Sequence changes in a two-helix minibinder against an SCP2 sterol-binding domain-containing protein

The target is an SCP2 sterol-binding domain-containing protein from an Actinomycetes bacterium; the sequence shown may be one domain of it.

Target sequence: MGGLNMPEFPTEDWFQAYVEAINASEEYAEFAATWEGDVVIQIDAEPDKGVTEDVHGLLDLWHGGCRGGGIVDEERAAAAEFAVRAPYSRWKDVIHGDLEPIKGLVQGKLRVRGDLPKILRYVKGTQELAYIAGQVDTTFPDES

Starting binder design: EEISALELLLELIIAFQQIADDDDEELAIETLRQAVNAIEEEAETNGLEEGPDWEFVRRIINELRDWLDNGNGSIREMLENVRRQLEEQIESQ

Predicted structure:
């Protein structure tokens, strides 16, 4: 789905492009080869930037790939093994490469629900996921 | 719910303990180094809030830096000592 359309973050189309990009990465496949557990990207609303409601993007991460994903409701998001929460603008910084994800976690700019040691054990996989997000051809509601 | 600087640091130390306990001491050391670097950078760039909590956090970060640069002992023992200090500080509040 990464054709001529530049999906807007954080829409359903964007998460589908992201899932496809994750599954195309040989590096992620290597770094996260043993990872088991779905992860919700929780994006807190910033209405003044065009994100009027919280968004929960699910990633069914499994053994170096992603078996699917997309926007889910709060009930499904709460059932995920992990969540990483931040305002929209901090996620935009991650996508632009302006906030390194391990740095964001350590500084409390990205907040984790779930087994933090497991996420930190997969540092290279975490860093690759952020890199891949930056490779998606993305538009942003507060940039036009 | 917001988390205090002390509670965040404790959460990180516990995470590093688990990584070291799973026989990944090299990974625990490297990830600890990245964490200390990031916290030091934040303090230099944006300044840390003044107050008892941040003064204590800075002392812990300096202790961790000293161990990373000059320590010869077990990372497990160092992390347990730091964890105990953090827990005592949090309980005193």
């Amino acid at each position: 789905m990464g054709g001529l359309n530049m999906p807007e973050f954080p829409t359903e189309d964007w998460f589908q492009a992201y899932v496809e990009a994750i599954n195309a990465s040989e590096e992620y496949a290597e770094f996260a080869a043993t990872w088991e557990g779905d992860v919700v990207i929780q994006i807190d609303a910033e209405p003044d930037k065009g994100v009027t409601e919280d968004v929960h993007g699910l990633l069914d991460l499994w053994h170096g790939g992603c078996r699917g994903g997309g926007i889910v409701d709060e009930e499904r998001a709460a059932a995920a093994e992990f969540a990483v929460r931040a305002p929209y603008s901090r996620w935009k910084d991650v996508i632009h490469g302006d906030l390194e994800p391990i740095k964001g976690l350590v500084q409390g700019k990205l907040r984790v629900r779930g087994d933090l040691p497991k996420i930190l054990r997969y540092v290279k996989g975490t860093q690759e996921l952020a890199y891949i997000a930056g490779q998606v051809d993305t538009t942003f509601p507060d940039e036009s | 719910e917001e988390i205090s600087a002390l509670e965040l640091l404790l959460e990180l130390i516990i995470a590093f303990q688990q990584i070291a306990d799973d026989d990944d001491e090299e990974l625990a050391i490297e990830t600890l180094r990245q964490a200390v670097n990031a916290i030091e950078e934040e303090a230099e760039t944006n300044g840390l809030e003044e107050g008892p909590d941040w003064e204590f956090v800075r002392r812990i970060i300096n202790e961790l830096r000293d161990w990373l640069d000059n320590g010869n002992g077990s990372i497990r023992e160092m992390l347990e000592n730091v964890r105990r200090q953090l827990e005592e500080q949090i309980e005193s509040q």

Every structure and every ranking described here is computed, and no binding has been measured.

Step 1 makes three changes to the starting design, which is the first baseline: methionine in place of Leu12 and glutamate in place of Ile19, both in the binder's helix 1, and tryptophan in place of Ala35 in helix 2. Together they rank far lower than the baseline. Before the changes, Leu12 and Ala35 both pack against the target's Val106, while Ile19 lies against Leu120 and Arg121. Afterwards the model finds no placement it can trust, so no new contacts can be read. One likely contributor is the charge that glutamate brings to a spot where isoleucine met Leu120, but the three changes are not separated. The baseline stays as it was.

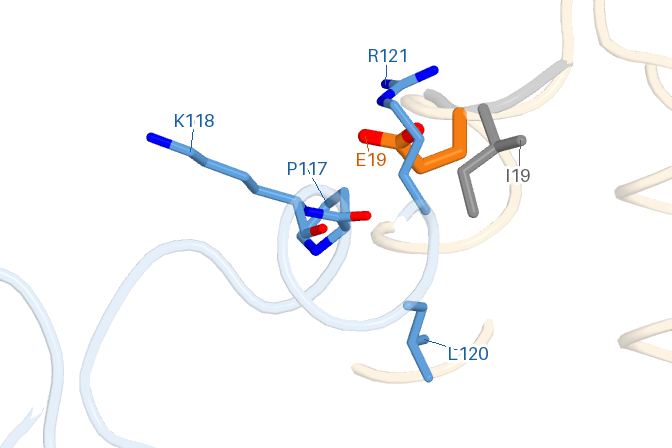
Glutamate in place of Ile19, laid onto the earlier design's pose, near target residues Pro117, Leu120 and Arg121; the old side chain is gray, the new one orange and the target blue. Only one of the repeated predictions is pictured each time, with dashes for its possible hydrogen bonds; the text goes by what most predictions agree on, which may be fewer bonds.

Step 2 puts glutamate in place of Ala15 in helix 1, and tyrosine in place of Ala38 and glutamine in place of Glu42 in helix 2. The set ranks far lower than the baseline. Ala15 is a small residue resting on the target's Leu116 and Pro117. Ala38 sits against Lys103, and its backbone hydrogen-bonds to Gln107. Glu42 forms a salt bridge with Lys109, which an uncharged glutamine cannot keep. With all three replaced, the binder has no reliable predicted position. Bulk at two alanine sites may be part of the trouble, though the step cannot show which change matters most. None is carried forward.

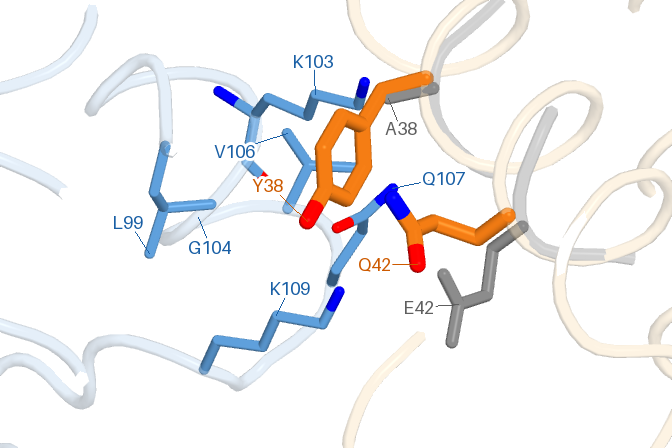
Tyrosine in place of Ala38 and glutamine in place of Glu42, laid onto the earlier design's pose, near target residues Lys103, Gln107 and Lys109.

Step 3 is a single change in helix 1, phenylalanine in place of Gln18. It ranks far lower than the baseline. Gln18 packs against the target's Pro117, and once it is replaced the predicted complex is no longer dependable. Because nothing else differs, the drop belongs to this substitution. A large aromatic ring may simply be too bulky where glutamine fitted, but the lost pose leaves that as a guess. Gln18 remains.

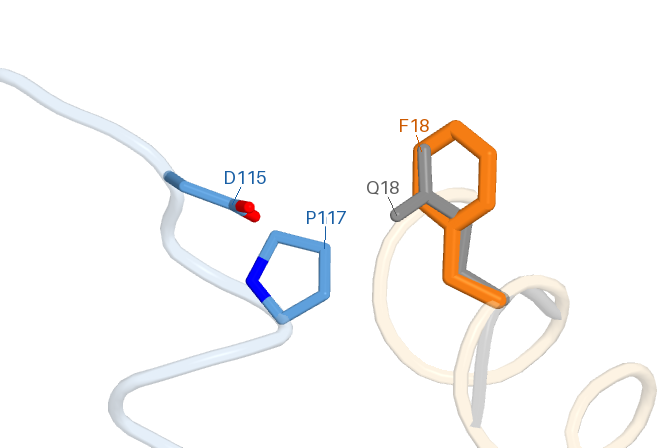
Phenylalanine in place of Gln18, laid onto the earlier design's pose, near target residues Asp115 and Pro117.

Step 4 combines leucine in place of Ile3, in the loop before helix 1, with leucine in place of Glu11 and phenylalanine in place of Ile19, both in helix 1. This version ranks far lower than the baseline. Ile3 packs on the target's Arg111, and Glu11 pairs with the same arginine through a salt bridge while also touching Leu116. Ile19 covers Leu120 and Arg121. Leucine at position 11 cannot pair with a positive charge, which plausibly weakens the hold on Arg111. No trustworthy pose comes back, however, and the share of each change is unknown. The baseline is unchanged.

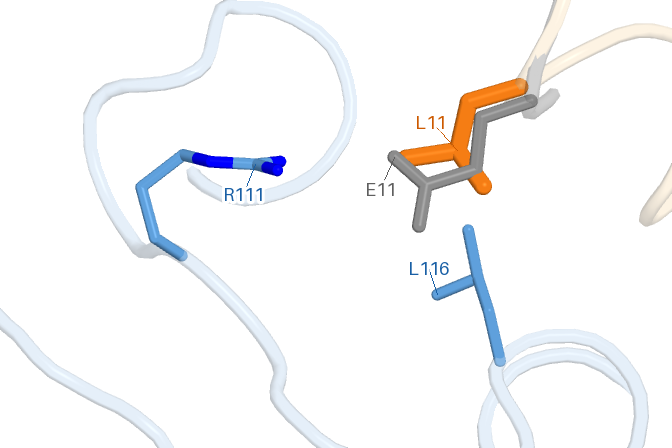
Leucine in place of Glu11, laid onto the earlier design's pose, near target residues Arg111 and Leu116.

Step 5 places glutamate in place of Leu8 and glutamine in place of Glu11 in helix 1, and isoleucine in place of Glu42 in helix 2. The combination ranks far lower than the baseline. It alters Leu8, which packs on the target's Gln107, and removes two acidic residues that form salt bridges, Glu11 with Arg111 and Glu42 with Lys109. The model gives no firm position for the result. Losing two charge pairs at once is a reasonable suspect, but the new charge at position 8 arrives in the same step. All three original residues stay.

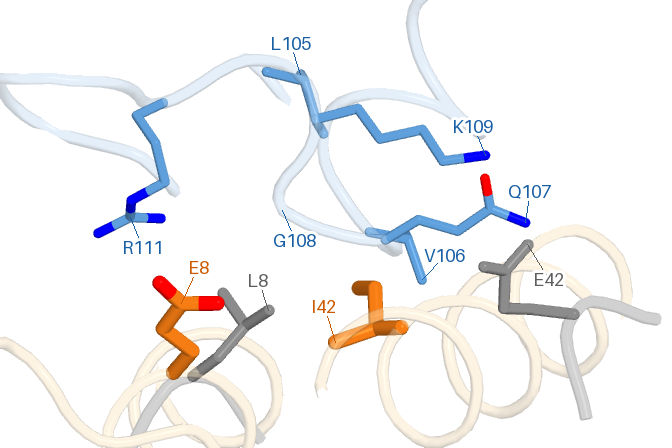
Glutamate in place of Leu8 and isoleucine in place of Glu42, laid onto the earlier design's pose, near target residues Gln107, Lys109 and Arg111.

Step 6 returns to position 19 in helix 1 with one change, glutamine in place of Ile19. It ranks far lower than the baseline. The isoleucine lies against the target's Leu120 and the side chain of Arg121; with glutamine there, the predicted docking loses its certainty. Glutamine is polar, so it probably offers a poorer match to Leu120. This time the drop can be assigned to position 19 alone, and Ile19 is kept.

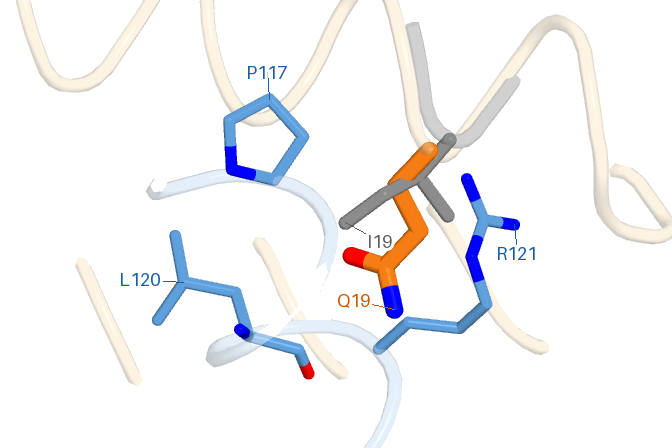
Glutamine in place of Ile19, laid onto the earlier design's pose, near target residues Pro117, Leu120 and Arg121.

Step 7 brings phenylalanine in place of Leu12 in helix 1, together with isoleucine in place of Glu30 and leucine in place of Glu42 in helix 2. The trio ranks far higher than the baseline. Leu12 touched only Val106, whereas Phe12 packs on Leu105, Val106, Leu116 and Leu120 of the target. Leu42 gives up the salt bridge with Lys109 and packs on Gln107 instead. Position 30 has no steady contact with the target in either version. Elsewhere, Ala38 gains contact with Val106 and Thr31 loses its contact with Leu120. The broad nonpolar surface of phenylalanine among those target side chains may explain much of the gain, but the changes were made together and the credit cannot be divided. All three are carried forward, and this design becomes the baseline.

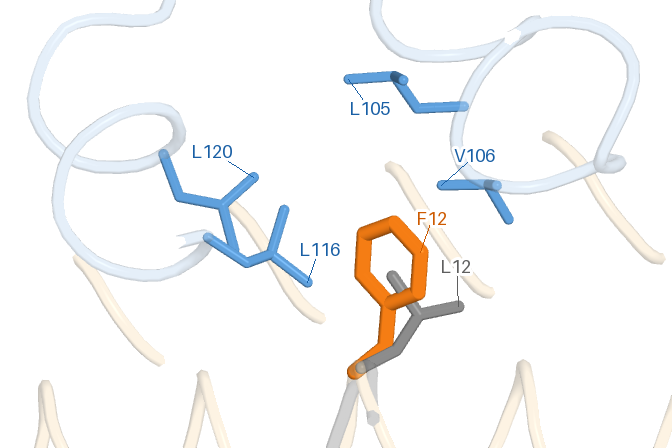
Phenylalanine in place of Leu12, near target residues Leu105, Val106, Leu116 and Leu120.

Step 8 puts phenylalanine in place of Leu8 in helix 1, and lysine in place of Leu27 and valine in place of Glu41 in helix 2. It ranks far lower than the new baseline. Leu8 now makes only light contact with the target, around Val106, Gln107 and Arg111. Leu27 packs on Arg121, and Glu41 holds Lys103 by a salt bridge. The altered binder has no secure predicted pose. Lysine facing Arg121 sets two positive charges near each other, and valine cannot pair with Lys103, so unfavorable charge is a fair inference for the group. The baseline keeps all three residues.

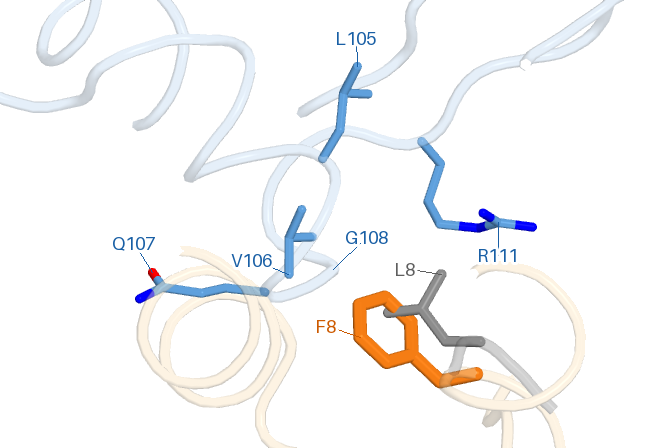
Phenylalanine in place of Leu8, laid onto the earlier design's pose, near target residues Leu105, Val106, Gln107, Gly108 and Arg111.

Step 9 tests leucine in place of Ala35 in helix 2. On its own, this change ranks far lower than the baseline. Ala35 packs on the target's Val106; the larger leucine has only slight contact with Ile102 and Val106. The surroundings shift as well. Ile3 and Glu11 both lose Arg111, and Ala38 loses Val106, while Leu8 gains Val106, Leu42 gains Lys103 and the backbone of Gly47 hydrogen-bonds to Gln107. The extra size at position 35 probably pushes the binder into a less favorable arrangement. Ala35 stays.

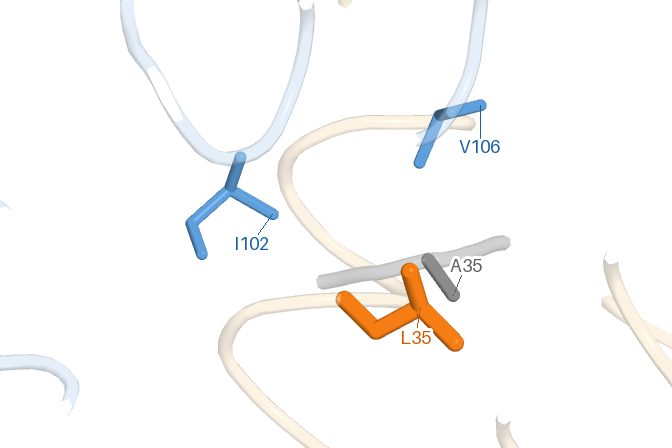
Leucine in place of Ala35, near target residues Ile102 and Val106.

Step 10 is tyrosine in place of Leu27, in helix 2. It ranks far lower than the baseline. Leu27 packs against the target's Arg121, and the tyrosine version yields no pose clear enough to show what replaces that contact. An aromatic ring can often sit well against arginine, so chemistry alone does not predict this result; the greater size of tyrosine is one possible reason. The leucine is retained.

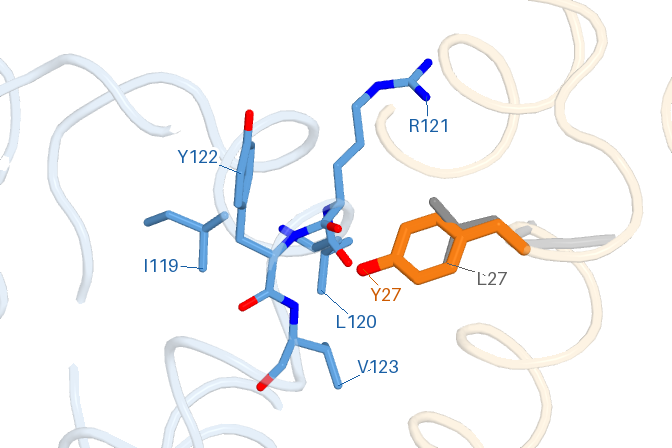
Tyrosine in place of Leu27, laid onto the earlier design's pose, near target residues Leu120, Arg121 and Val123.

Step 11 combines proline in place of Phe12 and alanine in place of Asp22, both in helix 1, with alanine in place of Leu42 in helix 2. The result ranks far lower than the baseline. Phe12 spans Leu105, Val106, Leu116 and Leu120 of the target, Asp22 forms a salt bridge with Arg121, and Leu42 packs on Gln107. None of these contacts can be confirmed afterwards, since the pose is uncertain. Proline tends to disrupt a helix, which makes it a strong suspect, though the step does not isolate it. Nothing is carried forward.

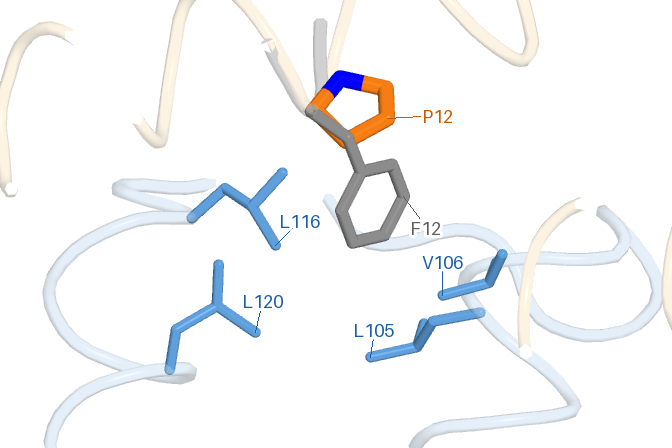
Proline in place of Phe12, laid onto the earlier design's pose, near target residues Leu105, Val106, Leu116 and Leu120.

Step 12 changes three regions: tyrosine in place of Glu1 in the starting loop, methionine in place of Phe12 in helix 1 and isoleucine in place of Gln34 in helix 2. Together they rank far lower than the baseline. Glu1 forms a salt bridge with the target's Arg85, Phe12 fills the area around Leu105, Val106, Leu116 and Leu120, and Gln34 lightly meets Ile102, Val123 and Gln127. With the changes in place, the model cannot settle the complex. The loss of the aromatic ring at position 12 may contribute, but so may either of the others. The baseline holds.

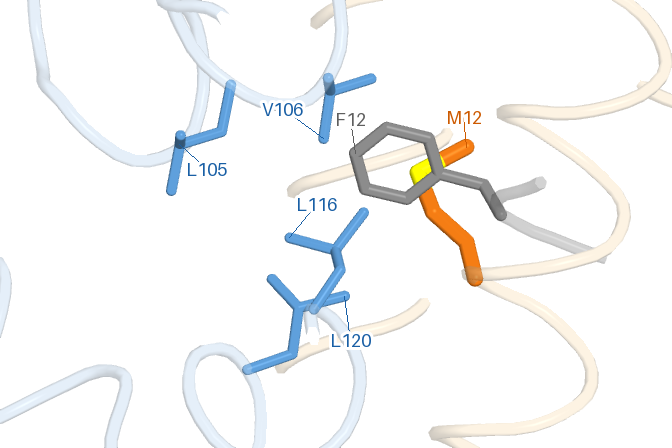
Methionine in place of Phe12, near target residues Leu105, Val106, Leu116 and Leu120.

Step 13 isolates glutamate in place of Leu8, in helix 1. It ranks far lower than the baseline. Leu8 has only light contact with the target, near Leu105, Val106 and Arg111, yet replacing it is enough to cost the design its confident pose. A charged side chain probably suits the nonpolar part of this surroundings poorly, even with Arg111 nearby. Leu8 therefore remains.

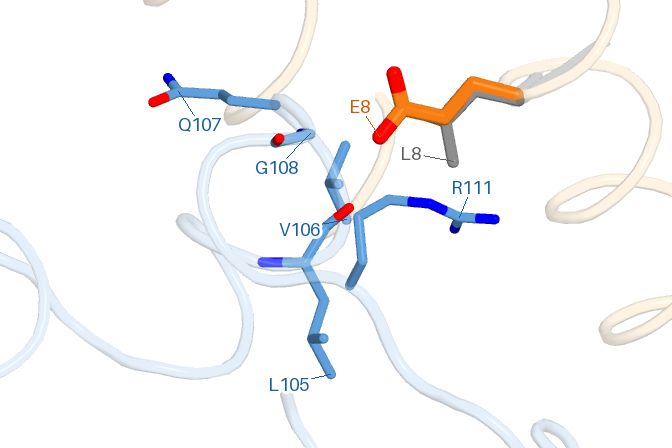
Glutamate in place of Leu8, laid onto the earlier design's pose, near target residues Leu105, Val106, Gln107, Gly108 and Arg111.

Step 14 alters helix 1 at three points, with glutamine in place of Leu8, arginine in place of Glu11 and glutamate in place of Ala15. The set ranks far lower than the baseline. Glu11 forms a salt bridge with the target's Arg111, and Ala15 packs on Leu116 and Pro117, while Leu8 touches its neighbors lightly. No dependable pose follows. Arginine at position 11 would face Arg111 with a like charge, a plausible source of repulsion, although the other two changes may also do harm. All three are dropped.

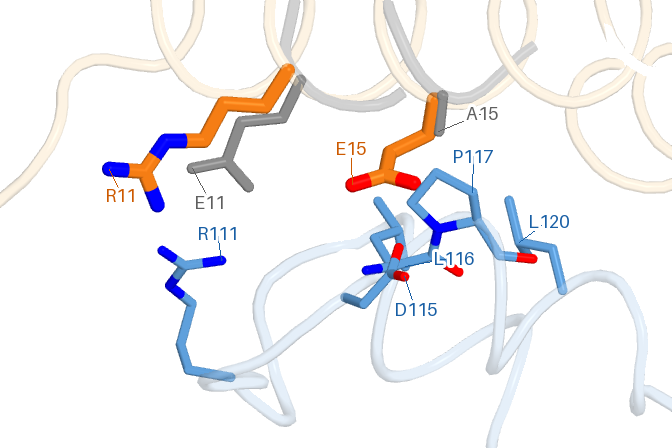
Arginine in place of Glu11 and glutamate in place of Ala15, laid onto the earlier design's pose, near target residues Arg111, Leu116 and Pro117.

Step 15 is one change in helix 2, valine in place of Thr31. It ranks far higher than the baseline. Thr31 only grazes the target's Leu120, whereas Val31 packs on Val123. Nearby, Gln34 gains a hydrogen bond to Gln127. Valine is close to threonine in size but lacks the hydroxyl group, so a better nonpolar match is the likely reason. Val31 is carried forward, and the design containing it is the new baseline.

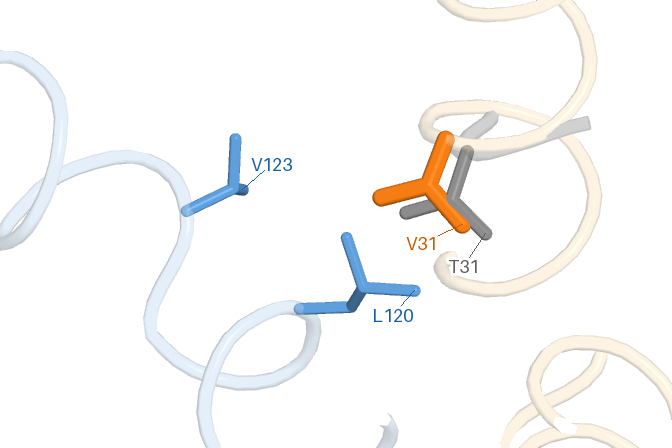
Valine in place of Thr31, near target residues Leu120 and Val123.

Step 16 puts leucine in place of Gln34, one turn further along helix 2. It ranks far lower than the baseline. The hydrogen bond between Gln34 and the target's Gln127 disappears, and Leu34 packs on Val106 and Leu120 instead. More nonpolar contact does not rescue the ranking here; the lost polar partner may count for more. Gln34 stays.

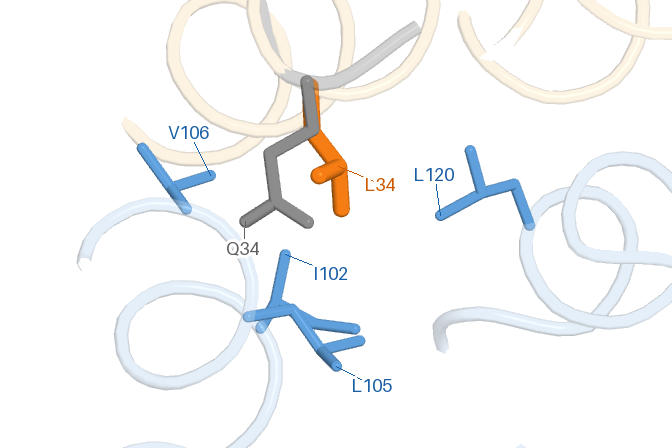
Leucine in place of Gln34, with the old binder laid onto the new pose, near target residues Ile102, Leu105, Val106 and Leu120.

Step 17 tries alanine in place of Asp22, near the end of helix 1. It ranks level with the baseline. Asp22 forms a salt bridge with the target's Arg121, and Ala22 has no lasting contact in its place. That charge pair seems to add little to the prediction, perhaps because it is exposed to water. With no gain to keep, the baseline retains Asp22.

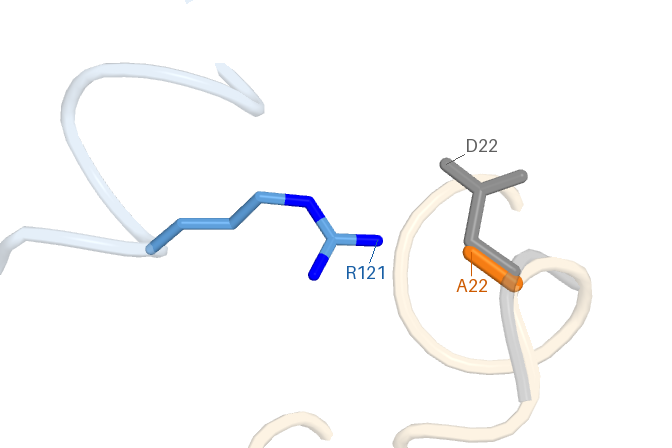
Alanine in place of Asp22, near target residue Arg121.

Step 18 joins leucine in place of Glu2 in the starting loop, valine in place of Ile19 in helix 1 and leucine in place of Gln34 in helix 2. The trio ranks far lower than the baseline. Glu2 has no steady contact with the target, Ile19 packs on Pro117, Leu120 and Arg121, and Gln34 hydrogen-bonds to Gln127. The pose becomes unreliable. Leucine at position 34 already ranks far lower by itself, so it may account for the drop, leaving the other two unjudged. The baseline does not change.

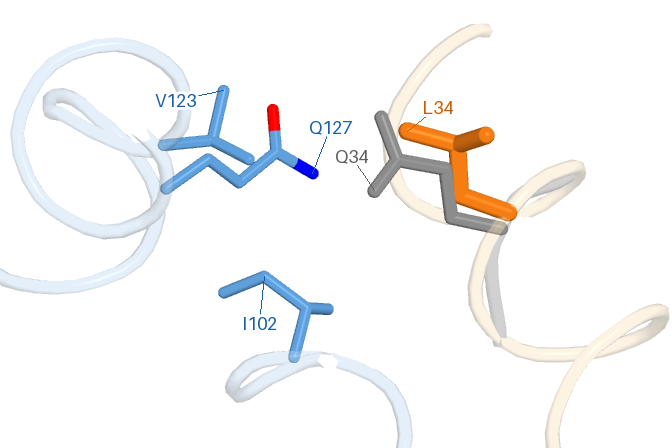
Leucine in place of Gln34, laid onto the earlier design's pose, near target residues Ile102, Val123 and Gln127.

The best design overall is therefore the one from step 15. It differs from the start by Phe12, Ile30, Val31 and Leu42, and it ranks far higher than the starting design, with a confident predicted interface.

Final binder design: EEISALELLLEFIIAFQQIADDDDEELAIIVLRQAVNAIEELAETNGLEEGPDWEFVRRIINELRDWLDNGNGSIREMLENVRRQLEEQIESQ

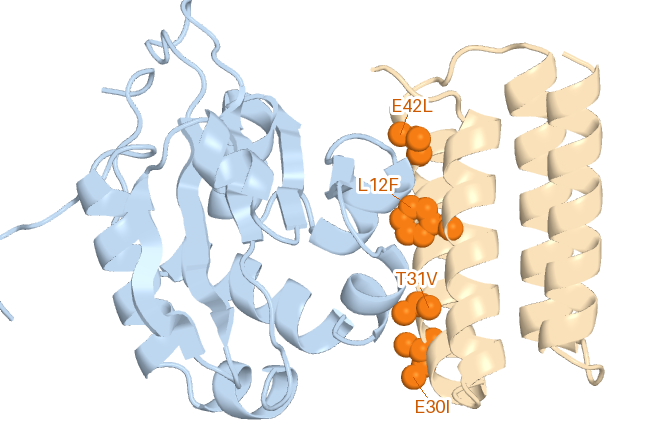
The whole final complex, with the target in pale blue, the binder in pale orange and the side chains that differ from the start as orange spheres.

Taken together, the predictions favor a binder that lays two helices against a mostly nonpolar target surface edged with positive charge. In helix 1, position 12 sits among Leu105, Val106, Leu116 and Leu120, and the best design has phenylalanine there, although that residue arrived with two others. Position 19 needs a nonpolar side chain such as isoleucine against Leu120; glutamine alone ranks far lower. Leucine is favored at position 8 over glutamate, despite its light contact. In helix 2, valine at position 31 is the clearest single gain, meeting Val123.

Size and polarity matter as much as greasiness. Position 35 favors alanine over leucine, position 18 glutamine over phenylalanine, and position 27 leucine over tyrosine. Position 34 favors glutamine, which reaches Gln127, over leucine. Alanine at positions 15 and 38 looks worth keeping, but larger residues there were tried only in groups.

Among the charges, Glu11 facing Arg111 and Glu41 facing Lys103 are sensible to keep, though neither was tested alone. Not every salt bridge is needed: Asp22 can become alanine with no real change in rank, and the best design does without the one from Glu42 to Lys109. What the predictions advise against is adding bulk where a small residue fits, placing polar or charged groups against the nonpolar patch, and trading Gln34 for a nonpolar side chain.